Antibody substitutions against a staphylococcal DUF2187 protein

The target is a DUF2187 domain-containing protein from Staphylococcus, possibly a single domain of it. Its site consists mostly of strands, with adjoining loops and one helical residue.

Target sequence: MKIRDLNIDDYVIVYDIGKGENSEGMTVVGRVIDLIFNDENTNFAEINSMGNLYTITDNNYFDLWSNYIESKT

Starting antibody Fv: VH: EVQLVQSGAEVKKPGASVKVSCKASGYTFTDYDIHWVRQAPGQGLEWIGGINTEVGYPFYRRKFQGRVTMTADTSTSTVYMELSSLRSEDTAVYYCARLNTTSVARFDYWGQGTLVTVSS VL: DVQVTQSPSSLSASVGDRVTITCRSSQSSLHTNGKYGLSWYLHKPGKAPQLLIYEASTRFSGVPDRFSGSGSGTDFTLTISSLQPEDFATYYCQQNGNNLYTFGQGTKVEIK

The two are predicted to dock like this:
């Protein structure tokens, strides 16, 4: 899944919020509230998860919530 | 007028489960998450977790992970919280509250509370 | 985990007094919009909690002007400029960030 494939108001599951050398990160489910597409730079999405804002890029591990739910049925 | 109406008081034995309901009215149910907060006798407010009402995804405080289940029924505008393996320490008033996220998150409207008593 | 500590834990006051309650959190709740995830609630026995202040300093709809919030970083204050009979209650601050919602231990305001 790529940031460029997202639309405003999509729900996403993100598995690696805050992941780094000293943190395994956390899973959040959020709504896409902003998208920034760059021609030669990193694309960004801002997601809202329970009133908390997180920025994700193509380096994050994420999927559409609809794909996640389909995989569980 | 925004209202959250909860189910009535419960008396349970240790080891049982309880399921509390919270029916919302006066607004678009799927626009706001519903959270649960409890208060044990002589104690402060304690956040338990919440549920996204549009997609039905819950988020639980780690302390309650494995014992709590939250669900939402959009057809009845109702959220449920089930707490299992009850102990006497779970005796509390349980509140549902609406999370408003326009700008910064806050609990703007609350249910009337549901007393859950766990005793032998 | 975030720790949120209120001071004092209780106080006695008379109608008309100015009351100040402080809230300290172990982490900042500053959001990208420049607002703090810090709210104040009033709670009376047998009643639901009521939102007073959010974003550290914004009064919720219908909350009287005698309630004000201030502060920044990790230190915040609720002020009641002239205490009224209906203001005797327990007050909670609440901090949110990283999908966690943490209440302070509460401050009980009692009649002197």
């Amino acid at each position: 899944m790529k940031i460029r494939d997202l639309n405003i108001d999509d729900y996403v599951i993100v598995y690696d919020i805050g992941k780094g050398e000293n943190s395994e990160g956390m899973t959040v489910v959020g709504r896409v509230i902003d998208l920034i597409f760059n021609d030669e730079n990193t694309n960004f999405a801002e997601i809202n998860s329970m009133g908390n804002l997180y920025t994700i890029t193509d380096n994050n591990y994420f999927d559409l919530w609809s794909n996640y739910i389909e995989s569980k049925t | 007028e925004v209202q959250l109406v909860q189910s009535g008081a419960e008396v349970k034995k240790p080891g049982a489960s309880v399921k509390v309901s919270c029916k919302a009215s006066g607004y678009t149910f799927t626009d706001y998450d519903i959270h649960w907060v409890r208060q044990a006798p002589g104690q402060g407010l304690e956040w338990i977790g919440g549920i996204n009402t549009e997609v039905g995804y819950p988020f639980y405080r780690r302390k309650f992970q494995g014992r709590v289940t939250m669900t939402a029924d959009t057809s009845t505008s109702t959220v449920y919280m089930e707490l299992s393996s009850l102990r006497s320490e779970d005796t509390a008033v349980y509140y549902c509250a609406r999370l408003n996220t326009t700008s910064v998150a806050r609990f703007d409207y609350w249910g009337q509370g549901t007393l859950v008593t766990v005793s032998s | 985990d975030v720790q949120v500590t209120q001071s004092p834990s209780s106080l006695s006051a008379s109608v008309g007094d100015r009351v100040t309650i402080t809230c300290r959190s172990s982490q900042s709740s500053l959001h990208t919009n420049g607002k703090y995830g810090l709210s104040w609630y009033l709670h009376k026995p047998g009643k639901a909690p009521q939102l007073l202040i959010y974003e550290a300093s914004t009064r919720f709809s219908g909350v009287p002007d005698r309630f004000s919030g201030s502060g920044s970083g990790t230190d915040f204050t609720l002020t009641i400029s002239s205490l009224q009979p209906e203001d005797f209650a327990t007050y909670y601050c609440q901090q949110n960030g990283n999908n966690l919602y943490t209440f302070g231990q509460g401050t009980k305001v009692e009649i002197k």

All structures and outcomes here are computed predictions, and none comes from a laboratory measurement. Numbering runs sequentially along each chain rather than following an antibody scheme. Each step modifies the working design, meaning the best so far, and is compared with it.

1. Problem: What follows from light-chain N99D and Y101D? Solution: Predicted binding is far weaker, so the starting design stays. Light-chain N99 hydrogen-bonds to target S49, N52 and Y54, and light-chain Y101 to the backbone of target M50. The variant cannot be placed reliably, perhaps because two negative charges are costly to bury in this uncharged network.

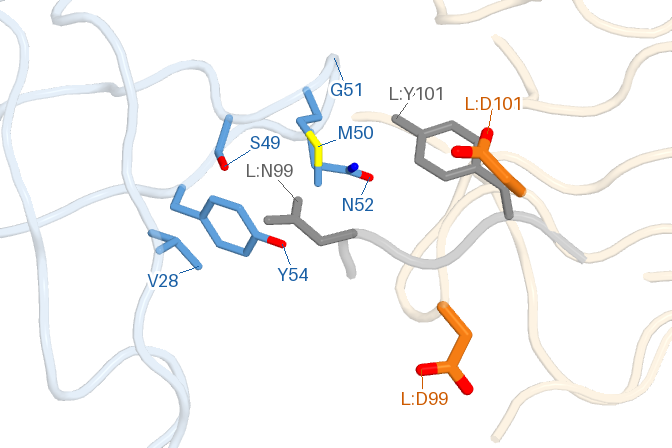
Light-chain N99D and Y101D are overlaid on the earlier pose near target S49, M50, N52 and Y54, with old side chains gray, new ones orange and target residues blue. Dashes in these pictures mark polar contacts in a single prediction; the discussion ignores those that don't recur across predictions.

2. Problem: How do heavy-chain V55I and F59S fare? Solution: The variant scores above the working design and replaces it. Isoleucine, like valine, rests against target Y11 and W65, while serine keeps phenylalanine's contact with target M50. An extra carbon may fill the space beside the two aromatic rings better, although neither substitution is tested alone.

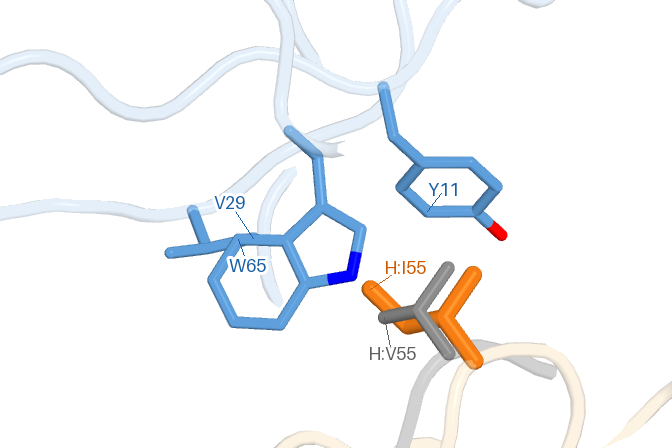
Heavy-chain V55I is shown with target Y11, V29 and W65.

3. Problem: What do light-chain T32S and G97Y do? Solution: Predicted affinity is about the same, and neither is kept. Before and after, light-chain position 32 only grazes target L53, and position 97 target N52, which may explain the tolerance. Light-chain N98 gains contact with target M26, without evident benefit.

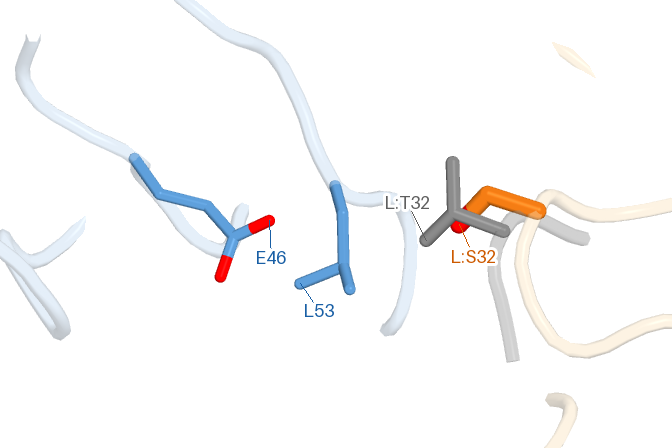
Light-chain T32S is shown with target E46 and L53.

4. Problem: What happens with heavy-chain D33R and light-chain H31V? Solution: The pair scores far below the working design and is dropped. The original aspartate lies at the edge of target M50, and the histidine beside target G51 and N52. No dependable complex emerges, which such faint contacts do not explain, though the long arginine might crowd the site.

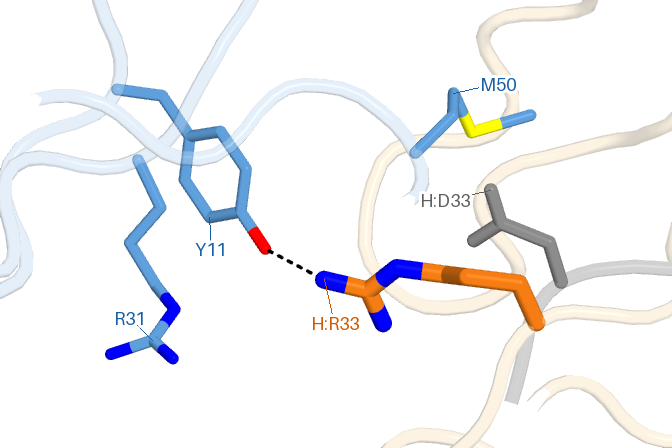
Heavy-chain D33R appears with target Y11, R31 and M50.

5. Problem: How do heavy-chain I55M and S103Q affect the design? Solution: Predicted affinity is far lower, and both are discarded. The isoleucine sits against target Y11 and W65, whereas the serine just brushes target G51. The variant's placement is uncertain, but flexible methionine may fit the aromatic patch less well than branched isoleucine.

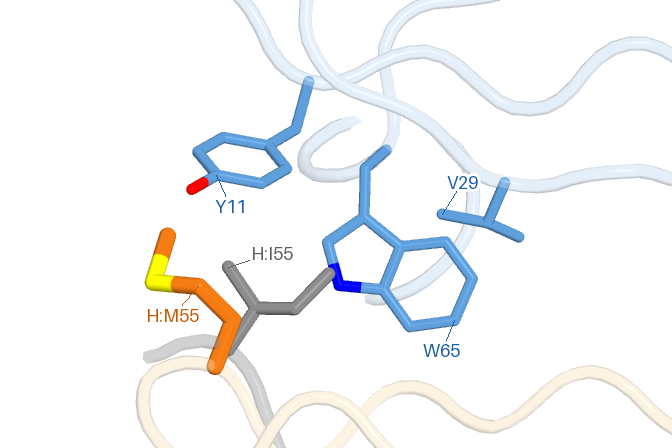
Heavy-chain I55M appears with target Y11, V29 and W65.

6. Problem: What comes of heavy-chain L99K with light-chain T32W? Solution: The modelled interface deteriorates, so the working design stands. Lysine trades leucine's packing against target M50 for a hydrogen bond to its backbone, and tryptophan makes fuller contact with target L53. Despite further new contacts, heavy-chain T101 loses packing with target G51, as does light-chain N99 with target M50 and Y54. These losses, or a charge beside methionine, may outweigh the gains.

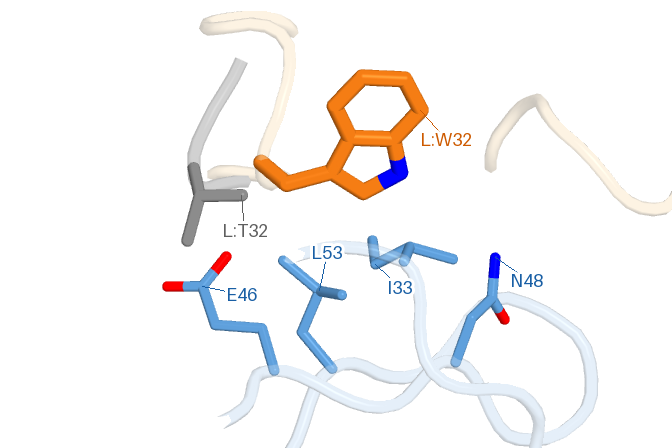
Light-chain T32W is shown near target E46, N48 and L53, with the old binder overlaid on the new pose.

7. Problem: Where do heavy-chain H35V and I55W rank? Solution: They score far below the working design and are set aside, with no trustworthy binding arrangement. The histidine only skims target M50, while the isoleucine meets target Y11 and W65 directly. Tryptophan may be too bulky for that space.

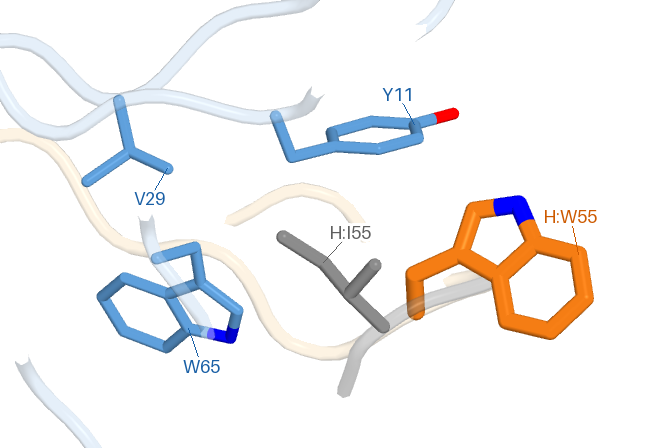
Heavy-chain I55W is drawn with target Y11, V29 and W65.

8. Problem: What is the effect of heavy-chain N52I and I55Y? Solution: Predicted binding is much weaker, and neither carries forward. Both positions lie in CDR-H2 near target Y11, the asparagine only marginally. The complex cannot be modelled with confidence; losing a polar amide and adding a ring could each disturb this corner.

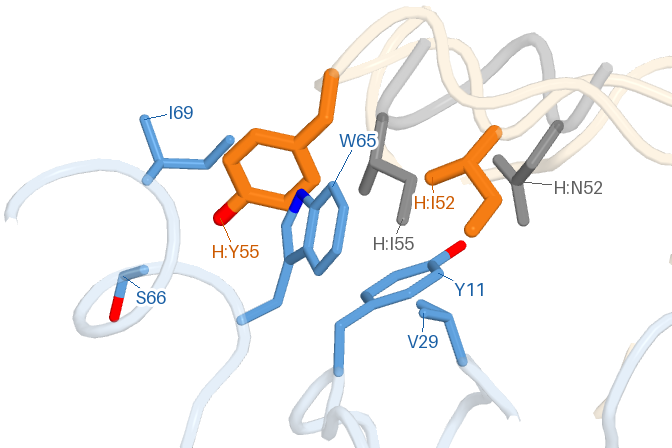
Heavy-chain N52I and I55Y are drawn with target Y11, V29 and W65.

9. Problem: How do heavy-chain I55V and light-chain N98M compare with the working design? Solution: Predicted affinity is lower, so both are dropped. Valine still reaches target Y11 and W65. Methionine lies against target M26 and Y54, but the former asparagine's backbone hydrogen bond to target N52 disappears, and light-chain N99 loses packing with target M50 and Y54. A shifted CDR-L3 or the smaller valine could be responsible.

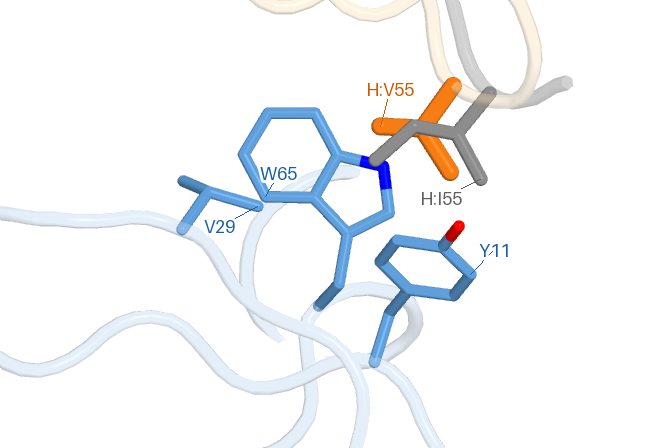
Heavy-chain I55V is shown with target Y11, V29 and W65.

10. Problem: What results from heavy-chain I55F and light-chain Y101I? Solution: The variant scores far below the working design, which stays. No reliable pose is found. Phenylalanine adds bulk beside target Y11 and W65, and isoleucine lacks the hydroxyl that tyrosine offers the backbone of target M50. Either change might account for the fall.

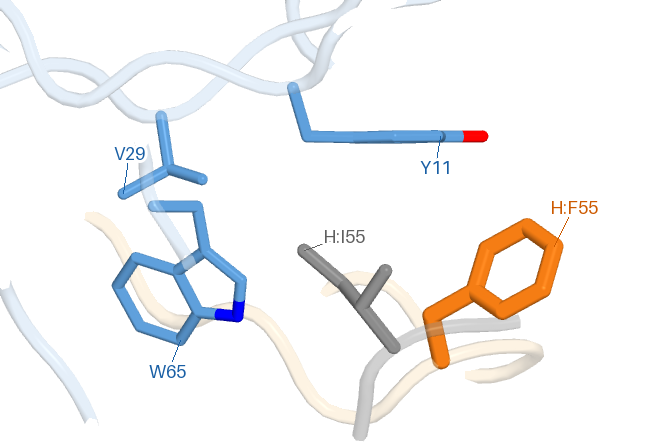
Heavy-chain I55F appears with target Y11, V29 and W65.

11. Problem: What about heavy-chain Y57G with light-chain Y101R? Solution: Predicted binding is far weaker, and the pair is discarded. Glycine removes the ring resting on target V29 and W65, while arginine puts a charge where tyrosine bonds to the backbone of target M50. Both are plausible causes, although the variant's geometry is unresolved.

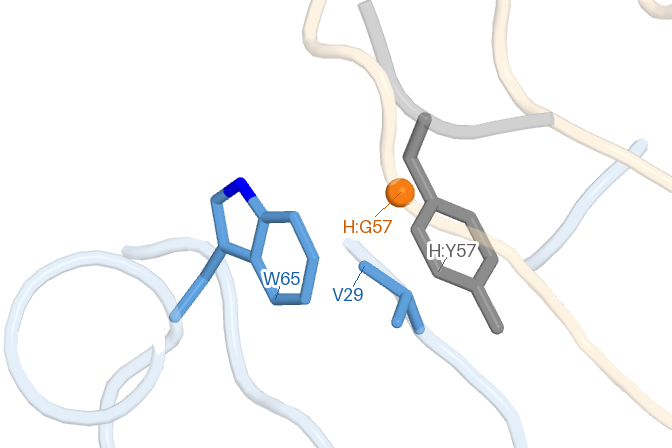
Heavy-chain Y57G appears with target V29 and W65.

12. Problem: How does the design respond to heavy-chain S59T and light-chain N99Y? Solution: It scores about level, leaving the working design unchanged. Threonine preserves contact with target M50. Tyrosine keeps the hydrogen bond to target S49 and packs against S49 and M50, but gives up the bonds to target N52 and Y54. New packing, of heavy-chain T101 with target M50 and light-chain H31 with target L53, may compensate.

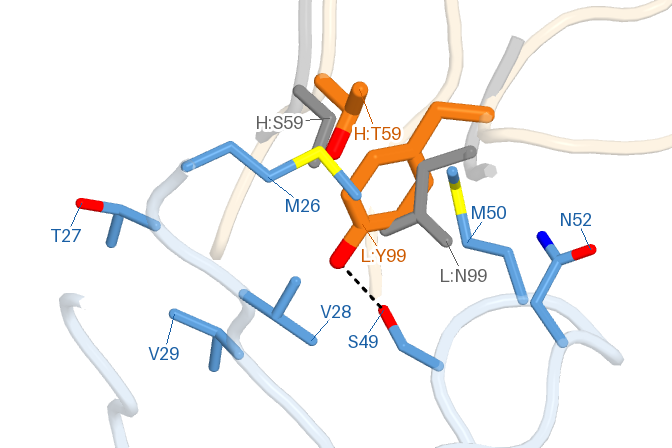
Light-chain N99Y and heavy-chain S59T are shown with target S49, M50 and N52.

13. Problem: What do heavy-chain S59R and A105E bring? Solution: Predicted affinity is much lower, and neither is retained. The serine contacts target M50, and the alanine sits at the fringe of target M50 and G51. No convincing complex forms in the model, possibly because long, charged side chains suit this uncharged loop poorly.

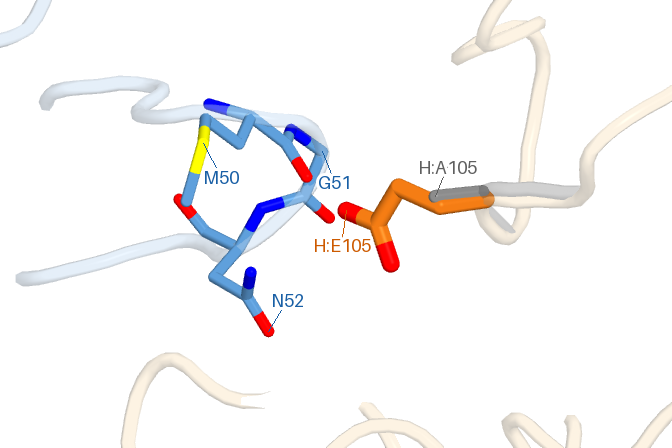
Heavy-chain A105E is overlaid on the earlier pose near target M50, G51 and N52.

14. Problem: What follows from heavy-chain A105G and light-chain N96Q? Solution: The modelled interface improves greatly, making this the working design. Both original residues make only faint contact. Glycine now forms a backbone-to-backbone hydrogen bond with target G51, while glutamine bonds to the same residue's backbone and meets target N52. Heavy-chain D33 and H35 gain packing with target M50 as heavy-chain S59 and light-chain N99 lose it, and heavy-chain N52 settles against target Y11. Removing a methyl and lengthening an amide side chain may together allow a closer fit.

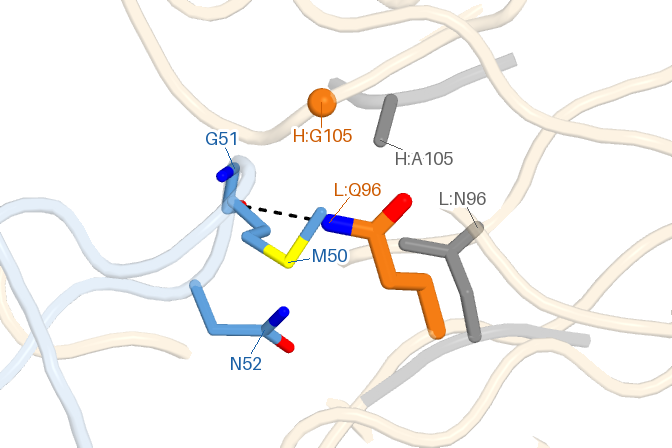
Light-chain N96Q and heavy-chain A105G are drawn with target M50, G51 and N52.

15. Problem: How do heavy-chain I51L and I55T fare? Solution: Predicted binding is far weaker, so both are dropped. Leucine remains marginal to target M50, and threonine still contacts target Y11 and W65. However, heavy-chain H35 loses target M50, and heavy-chain N52 loses its hydrogen bond and packing with target Y11. Threonine's hydroxyl may suit the aromatic patch poorly, or leucine may shift the loop.

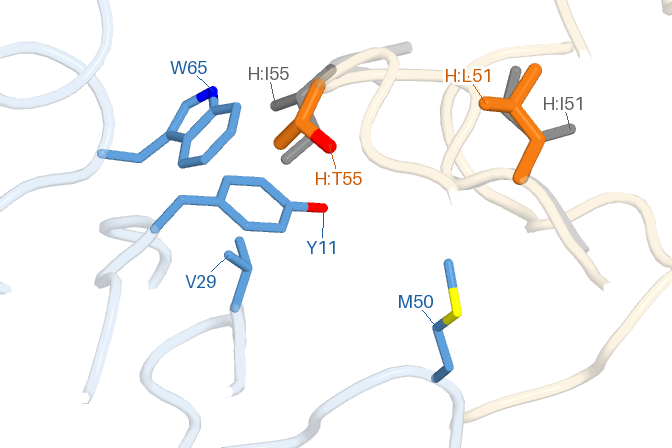
Heavy-chain I55T and I51L are shown with target Y11, M50 and W65.

16. Problem: What happens with heavy-chain Y57W and P58T? Solution: Predicted affinity is higher, and both join the working design. Tryptophan keeps tyrosine's contacts with target V29 and W65 and extends to V28 and M50. Light-chain N98 gains a backbone hydrogen bond to target N52, while heavy-chain N52 loses packing with target Y11. The broader ring plausibly covers more hydrophobic surface. Heavy-chain position 58 has no consistent target contact, but replacing proline could reshape the loop.

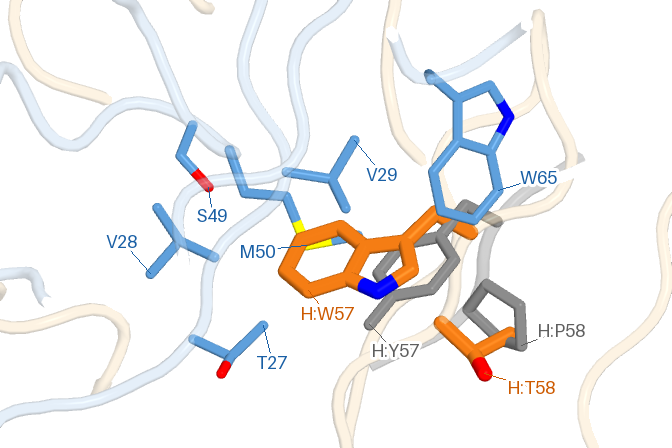
Heavy-chain Y57W and P58T appear with target V28, V29, M50 and W65.

17. Problem: Where do heavy-chain D33L and S59D rank? Solution: They score below the working design, which stands. Leucine maintains packing with target M50, and the new aspartate, like serine, scarcely reaches it. Contacts appear with target Y11, N52 and L53, but heavy-chain W57 loses target V28, and heavy-chain T101 loses target M50 and G51. Looser packing around the methionine may explain the decline.

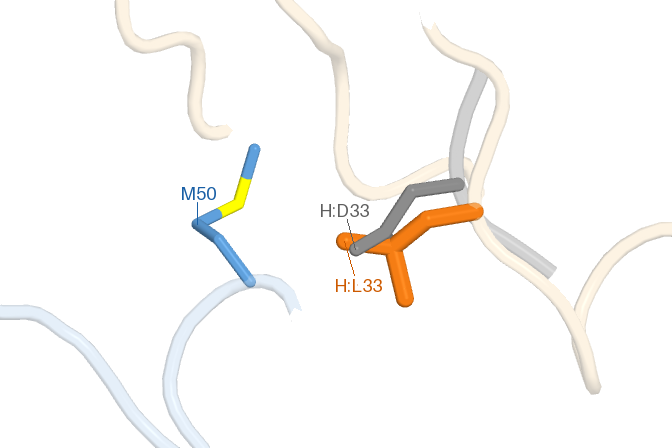
Heavy-chain D33L is shown with target M50.

The best design comes from step 16 and scores far above the start. It carries heavy-chain V55I, Y57W, P58T, F59S and A105G with light-chain N96Q, and its interface is predicted with confidence.

Final sequence: VH: EVQLVQSGAEVKKPGASVKVSCKASGYTFTDYDIHWVRQAPGQGLEWIGGINTEIGWTSYRRKFQGRVTMTADTSTSTVYMELSSLRSEDTAVYYCARLNTTSVGRFDYWGQGTLVTVSS VL: DVQVTQSPSSLSASVGDRVTITCRSSQSSLHTNGKYGLSWYLHKPGKAPQLLIYEASTRFSGVPDRFSGSGSGTDFTLTISSLQPEDFATYYCQQQGNNLYTFGQGTKVEIK

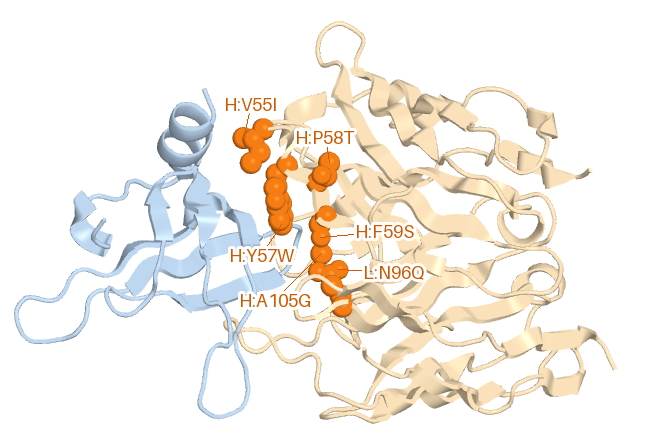
The final complex shows the target in pale blue, the binder in pale orange and side chains that differ from the start as orange spheres.

The predictions favor a binder that surrounds target M50, here with heavy-chain D33, H35, W57, L99 and T101. Against target Y11 and W65, they favor a branched hydrophobic residue at heavy-chain 55, with a broad aromatic at 57 and polar heavy-chain N52 and E54 hydrogen-bonding to target Y11.

They also favor hydrogen bonds to the target's loop backbone: heavy-chain G105 and light-chain Q96 engage target G51, and light-chain Y101 engages target M50. Light-chain N98 and N99 extend this network across target S49, N52 and Y54, although tyrosine appears tolerated at 99. Light-chain H31, T32 and N33 cover the neighboring surface around target L53.

The predictions disfavor aromatics, methionine or threonine at heavy-chain 55, replacing light-chain Y101, and adding charges around target M50 and G51. Because every substitution comes paired with another, each preference for a single position remains an inference.